Biochemist: The target is a bacterial BrnT family toxin: MLRFSWDAAKAHSNLKKHGVSFEEARSVFYDEFAIQFEDDSHSGEQRFLLLGMSRAGRVLVVVHCERGPDGEELRIISARRATGRERQHYQGEPL

The starting minibinder is: SDDDTTERFRFLKGDRVLMTYDLDLRRGTMRPEAAPSLNEAQQRYYTPMFLDLFAAYRAMINGLPPDQ

Co-folded model of the target and the binder:
């Protein structure tokens, strides 16, 4: 079972700015076809960008990190709707 | 091994690593390292996708204050 966290003030500002709740962003983590971009450049906190479909049926971009002793906590940092170009990347067939 | 100015980025779909990119912060250069199974056509296909996602990642991270 995935465990999620976020800063409540950040979630509020993200909703006002981008029209995306972190609850909706959380649903993207269950999209097994999501594209993951991993920033593996730091020895500390690992950061990711996830491009995928939300439960509401729209493609989102979600930035998150991993926390906890085994990286079992997924902390949502920012989320927005994908642009048209980004949706095309998500919908494209792998070569 | 001792180049701490190099950032590494991985690009995955599901469990499959598609590309790895090393970014040299001092020189501002980026060197792709394709997964061994990817040919040159696949690399050309994924590079624009990576660049778009890298730009999106940087923009979203730069809009956030560092944590402490």
């Amino acid at each position: 079972m995935l465990r999620f966290s976020w800063d409540a003030a950040k979630a509020h500002s993200n909703l006002k700015k981008h029209g995306v709740s972190f609850e909706e962003a959380r649903s993207v983590f269950y999209d097994e076809f999501a594209i993951q971009f991993e920033d593996d450049s730091h020895s500390g906190e690992q950061r990711f960008l996830l491009l995928g479909m939300s439960r509401a049926g729209r493609v989102l971009v979600v930035v998150h990190c991993e926390r906890g002793p085994d990286g079992e906590e997924l902390r949502i940092i920012s989320a927005r709707r994908a642009t048209g170009r980004e949706r095309q990347h998500y919908q494209g067939e792998p070569l | 091994s001792d180049d701490d100015t190099t950032e590494r980025f991985r690009f995955l779909k599901g469990d499959r690593v598609l590309m790895t990119y090393d970014l040299d912060l001092r020189r501002g250069t980026m060197r792709p390292e394709a997964a061994p199974s990817l040919n040159e056509a696949q690399q050309r296909y994924y590079t624009p996708m990576f660049l778009d996602l890298f730009a999106a990642y940087r923009a979203m991270i730069n809009g956030l204050p560092p944590d402490q």

Structural biologist: All the structures and binding outcomes here are computed predictions, not assay measurements.

Biochemist: Can you tell me whether p.Arg10His in the binder tends to improve or spoil predicted binding?

Structural biologist: It tends to improve it. Arg10, on the binder's strand, makes a backbone hydrogen bond and a salt bridge with target Glu38. Histidine keeps the backbone bond and gives up the salt bridge, but lies against target Glu38 and Asp40 and hydrogen-bonds to Asp40. Engaging Asp40 may be what helps, although contacts also change elsewhere, including lost hydrogen bonds to target Leu95. This variant becomes the reference, the design we build on and compare against.

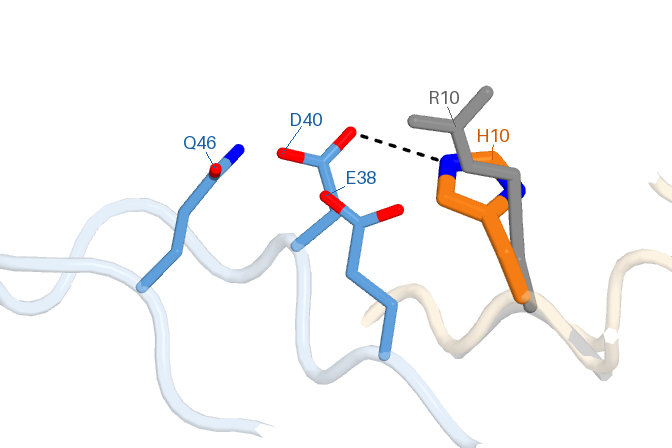
Binder p.Arg10His near target Glu38, Asp40 and Gln46, with the old side chain gray, the new one orange and target residues blue. The close-ups each come from a single predicted structure, whose polar contacts are dashed; the text goes by what most predictions agree on, which may be fewer bonds.

Biochemist: Is p.Gln68Asn an improvement or a regression against the reference?

Structural biologist: Neither; it is predicted to perform on par. Gln68, at the binder's tail end, only grazes target Glu45, and the shorter asparagine finds no lasting partner. There seems to be little to lose here. The reference stays.

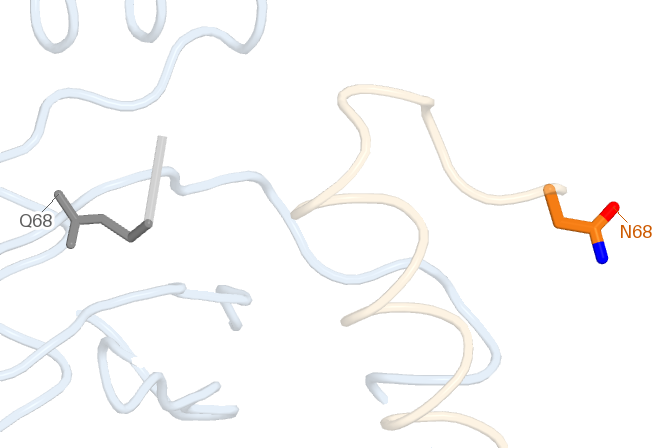
Binder p.Gln68Asn, with the old binder overlaid on the new pose and no target residue near enough to draw.

Biochemist: Does p.Met60Tyr hurt binding?

Structural biologist: Yes, it hurts predicted binding, so Met60 stays. From the binder's helix, the flexible methionine lies across target Val61, Val63, Ser78, Ala79 and Arg80. Tyrosine meets only target Val63 and Ile77, and binder Leu53 loses its contact with target Leu49. I infer that a large, rigid ring fits this surface poorly.

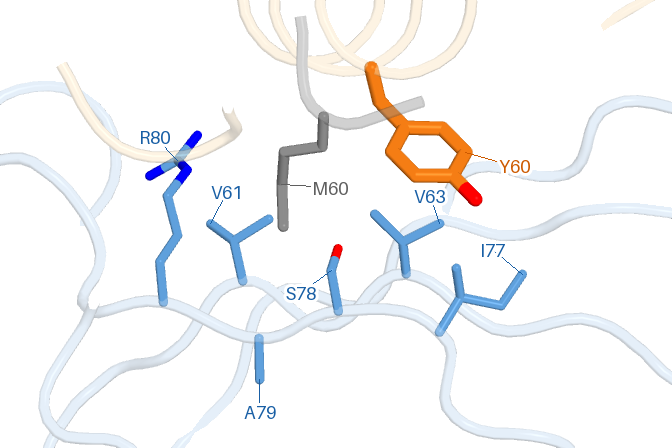
Binder p.Met60Tyr among target Val61, Val63, Ile77, Ser78, Ala79 and Arg80.

Biochemist: Does p.Glu7Asp cost us anything in binding?

Structural biologist: No cost; modelled binding holds. Either acidic side chain on the binder's strand rests against target Ser41, so the extra length of glutamate appears unimportant. With nothing gained, the reference keeps Glu7.

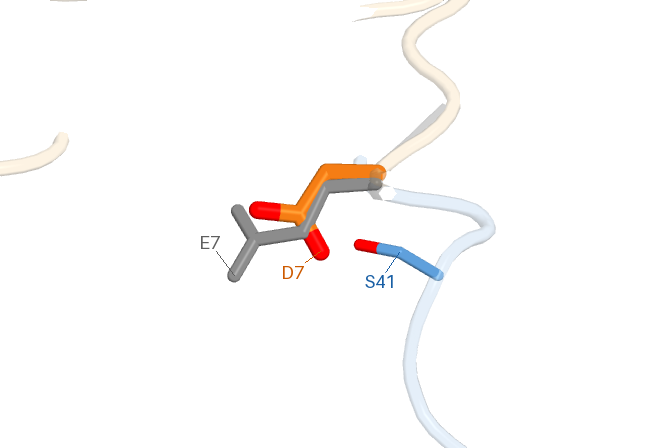
Binder p.Glu7Asp beside target Ser41.

Biochemist: Does p.Leu53Gln help or hurt?

Structural biologist: It hurts, by prediction. Leu53 on the binder's helix sits against target Leu49, whereas glutamine only brushes target Phe37, Leu49, Leu51 and Glu86. That neighborhood is mostly hydrophobic, and a polar amide probably gets little in return for shedding its water there. We keep leucine.

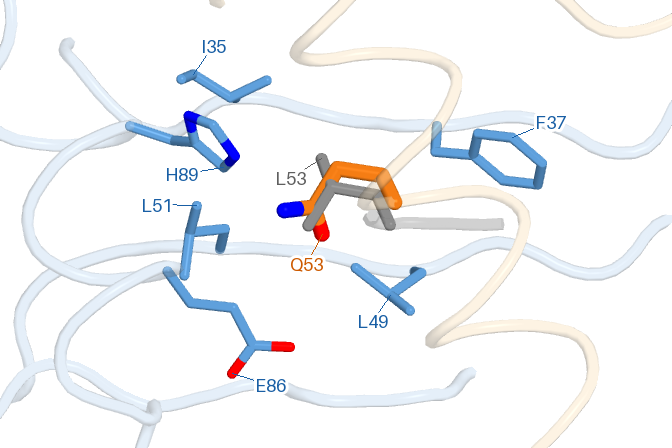
Binder p.Leu53Gln near target Phe37, Leu49, Leu51 and Glu86.

Biochemist: Relative to the reference, would p.Gln68Arg be expected to raise or lower binding?

Structural biologist: Neither; binding is expected to stay about level. The binder's tail swaps a glancing contact with target Glu45 for equally faint ones with target Asp7 and Arg75. The added positive charge forms no steady salt bridge, and the substitution is not carried forward.

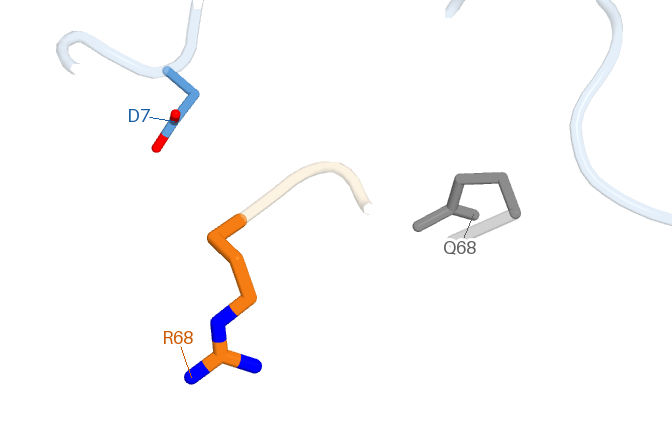
Binder p.Gln68Arg near target Asp7, with the old binder overlaid on the new pose.

Biochemist: Does p.Phe9Lys + p.Met60Ala tend to improve or spoil binding?

Structural biologist: It tends to spoil predicted binding. On the binder's strand, Lys9 keeps phenylalanine's contacts with target Phe37 and Asp39 and adds a salt bridge to Asp39, while neighboring binder His10 loses its hydrogen bond to target Asp40. On the helix, Ala60 reaches only target Val63. Losing the aromatic ring, the methionine's bulk or both could be responsible; this trial cannot separate them. Neither substitution is kept.

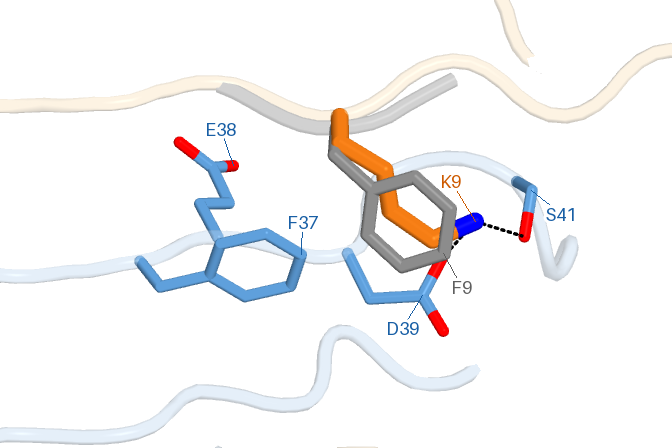
Binder p.Phe9Lys beside target Phe37, Glu38, Asp39 and Ser41.

Biochemist: In terms of binding, is p.His10Lys an improvement or a regression?

Structural biologist: Neither; the computed result is on par. Lysine preserves the backbone hydrogen bond and packing with target Glu38, and replaces histidine's hydrogen bond to target Asp40 with a salt bridge. Both residues engage Asp40, which the original arginine does not, so that partner may matter more than positive charge alone. His10 remains.

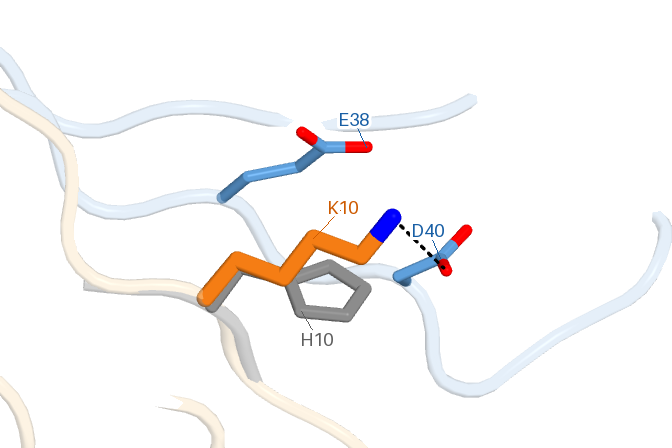
Binder p.His10Lys beside target Glu38 and Asp40.

Biochemist: Does p.Thr6Lys + p.Phe9Tyr hurt binding?

Structural biologist: No, the pair is predicted to help. Both lie on the binder's strand. Thr6 has no stable target contact, and lysine just skims target Ser41. Tyr9 lies against target Phe37 and Asp39, as phenylalanine does. Elsewhere, binder Ile61 gains contact with target Val63, while binder Gln42 and Tyr46 let go of target Leu95. These contacts don't clearly explain the gain, and neither substitution can be credited alone. Both enter the new reference.

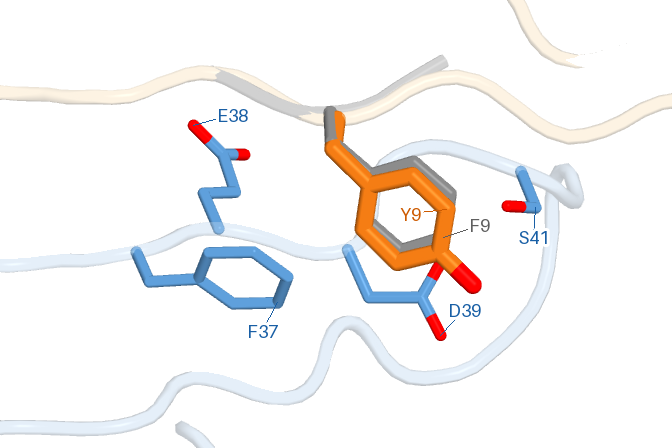
Binder p.Phe9Tyr beside target Phe37, Glu38, Asp39 and Ser41.

Biochemist: Does p.Phe11Ile cost us anything?

Structural biologist: No, it brings a large gain in predicted binding. Phe11 on the binder's strand leans on target Ile35, whereas isoleucine meets target Phe37. Binder Leu53 now reaches Phe37 too, and binder Leu64 picks up target Ile77, although binder Ile61 loses target Val63. Isoleucine is beta-branched, which suits a strand, and its smaller size may let strand and helix close together around the target's ring. This becomes the reference.

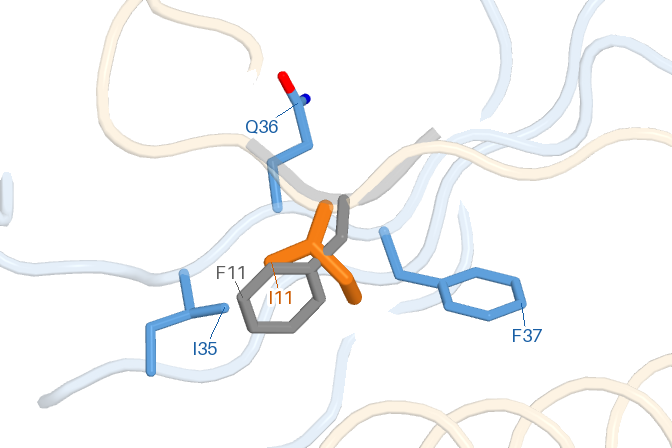
Binder p.Phe11Ile beside target Ile35, Gln36 and Phe37.

Biochemist: Does p.Leu53Pro + p.Phe54Ile help or hurt?

Structural biologist: It hurts badly in the prediction. Both binder helix positions still touch target Phe37, and Pro53 adds target His89. On the binder's strand, however, Arg8 loses its backbone pairing with target Ser41, and Tyr9 comes away from target Phe37. Proline lacks the amide hydrogen a helix needs, so distortion is plausible, but losing the ring at position 54 may also contribute. The reference stands.

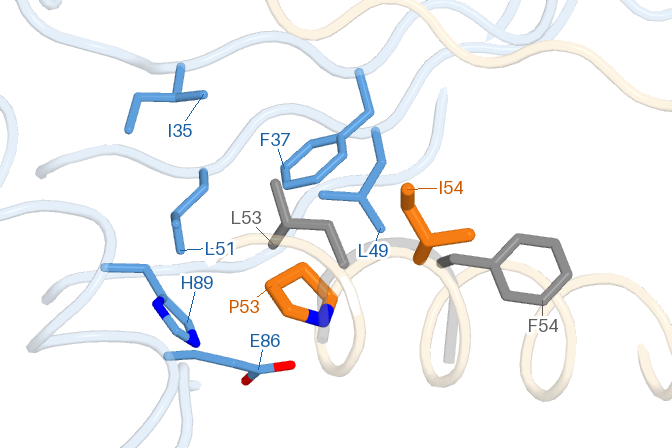
Binder p.Leu53Pro + p.Phe54Ile near target Ile35, Phe37, Leu49, Leu51, Glu86 and His89.

Biochemist: Would you expect p.Met60Leu to raise or lower binding?

Structural biologist: Neither; it is expected to leave binding much the same. Of methionine's target partners, leucine retains only Val63. The wider reach of methionine therefore looks dispensable, which suggests that tyrosine's trouble is its size or shape more than the lost contacts. Met60 stays.

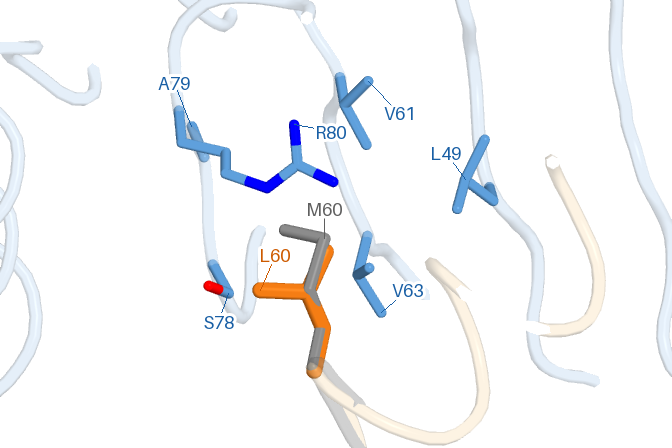
Binder p.Met60Leu among target Leu49, Val61, Val63, Ser78, Ala79 and Arg80.

Biochemist: Can you say whether p.Met49His tends to improve or spoil binding?

Structural biologist: It tends to spoil modelled binding, and severely. Met49 on the binder's helix touches target Ile35 and His89. Histidine keeps His89 and adds a hydrogen bond to it involving the backbone, but loses Ile35, and the binder shifts on the target. Binder Phe50 moves from target Phe37 to Ile35, and binder Asp52 loses its hydrogen bond to target His89. A flexible hydrophobic side chain probably seats the helix better than a polar ring. We keep methionine.

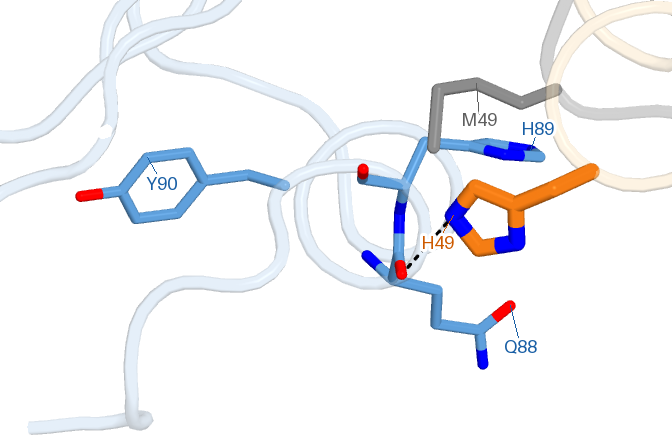
Binder p.Met49His near target Gln88, His89 and Tyr90, with the old binder overlaid on the new pose.

Biochemist: Is p.Leu64Asp + p.Gln68Asp an improvement or a regression?

Structural biologist: Neither; predicted binding is comparable. In the binder's tail, position 64 moves from target Ile77 to Ser78, and Asp68 turns a faint contact with target Arg67 into a salt bridge. Binder Arg8 also loses its backbone pairing with target Ser41. Gains and losses may cancel, or each may be small. Neither substitution is adopted.

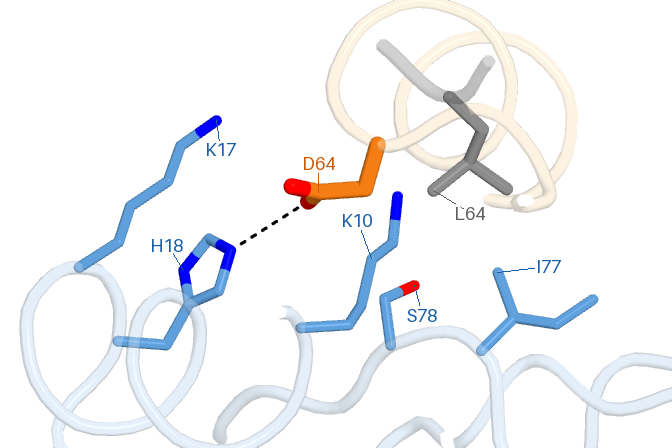
Binder p.Leu64Asp near target Lys10, Lys17, His18, Ile77 and Ser78.

Biochemist: Does p.Met60Thr hurt binding?

Structural biologist: No, computed binding is essentially unchanged. Like leucine, threonine keeps only target Val63, and binder Leu53 gains contact with target Leu49. Even a fairly small, partly polar side chain seems adequate here. The reference retains Met60.

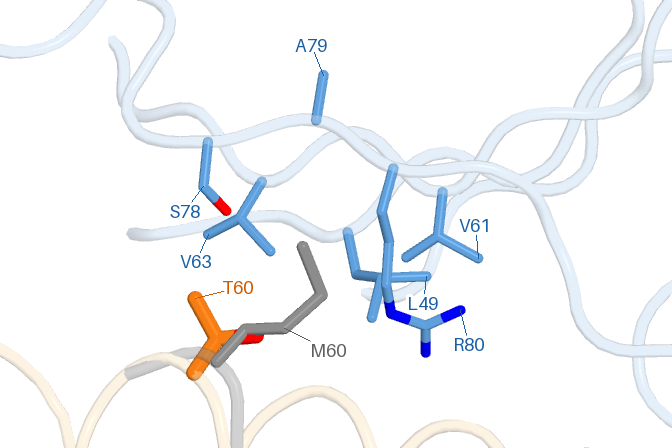
Binder p.Met60Thr among target Leu49, Val61, Val63, Ser78, Ala79 and Arg80.

Biochemist: Is there any cost in binding from p.Ala41Trp?

Structural biologist: No cost; binding is predicted to hold. Neither alanine nor tryptophan at this binder helix position keeps in contact with the target, so the large ring apparently goes unused. Binder Arg8 again loses its backbone pairing with target Ser41, without evident penalty. Ala41 stays.

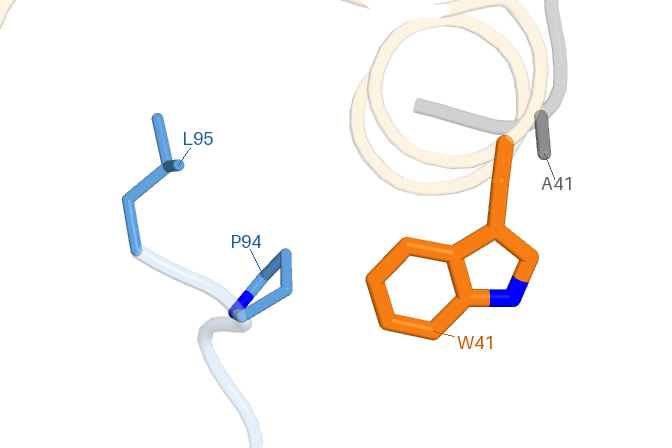
Binder p.Ala41Trp near target Pro94 and Leu95.

Biochemist: Which design ranks best overall?

Structural biologist: The one carrying p.Thr6Lys + p.Phe9Tyr + p.Arg10His + p.Phe11Ile. It is predicted to bind far better than the start, with a confidently modelled interface. Its sequence is: SDDDTKERYHILKGDRVLMTYDLDLRRGTMRPEAAPSLNEAQQRYYTPMFLDLFAAYRAMINGLPPDQ

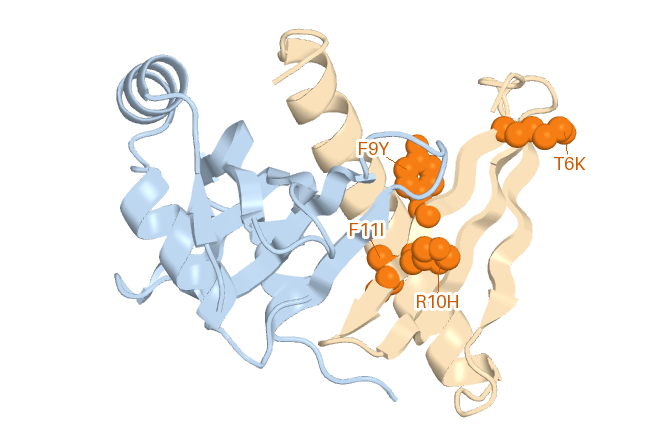
The whole final complex, with the target pale blue, the binder pale orange and side chains that differ from the start as orange spheres.

Biochemist: So what does this target want from a binder?

Structural biologist: The predictions favor a strand and a helix that converge on target Phe37. Binder Arg8, His10 and Leu12 pair with the target's backbone between Gln36 and Ser41. On that strand, position 11 does much better with compact, branched isoleucine than with phenylalanine, and position 10 favors histidine or lysine reaching target Asp40. An aromatic residue at 9 looks suitable, though that position changes only alongside others.

On the binder's helix, the predictions favor hydrophobic Met49 against target Ile35 and His89, and Leu53 joining Phe50, Phe54 and Tyr57 around target Phe37. Binder Tyr57 also hydrogen-bonds to target Asp39, and binder Asp52 engages target Arg85 and His89, but no trial varies either. Binder position 60 accepts methionine, leucine or threonine against target Val63.

They disfavor glutamine at 53, histidine at 49 and tyrosine at 60, as well as the binder combinations of Pro53 with Ile54 and Lys9 with Ala60. The substitutions tried at 7, 41 and in the tail make little predicted difference, so attention is best spent on the paired strand and the hydrophobic face of the helix.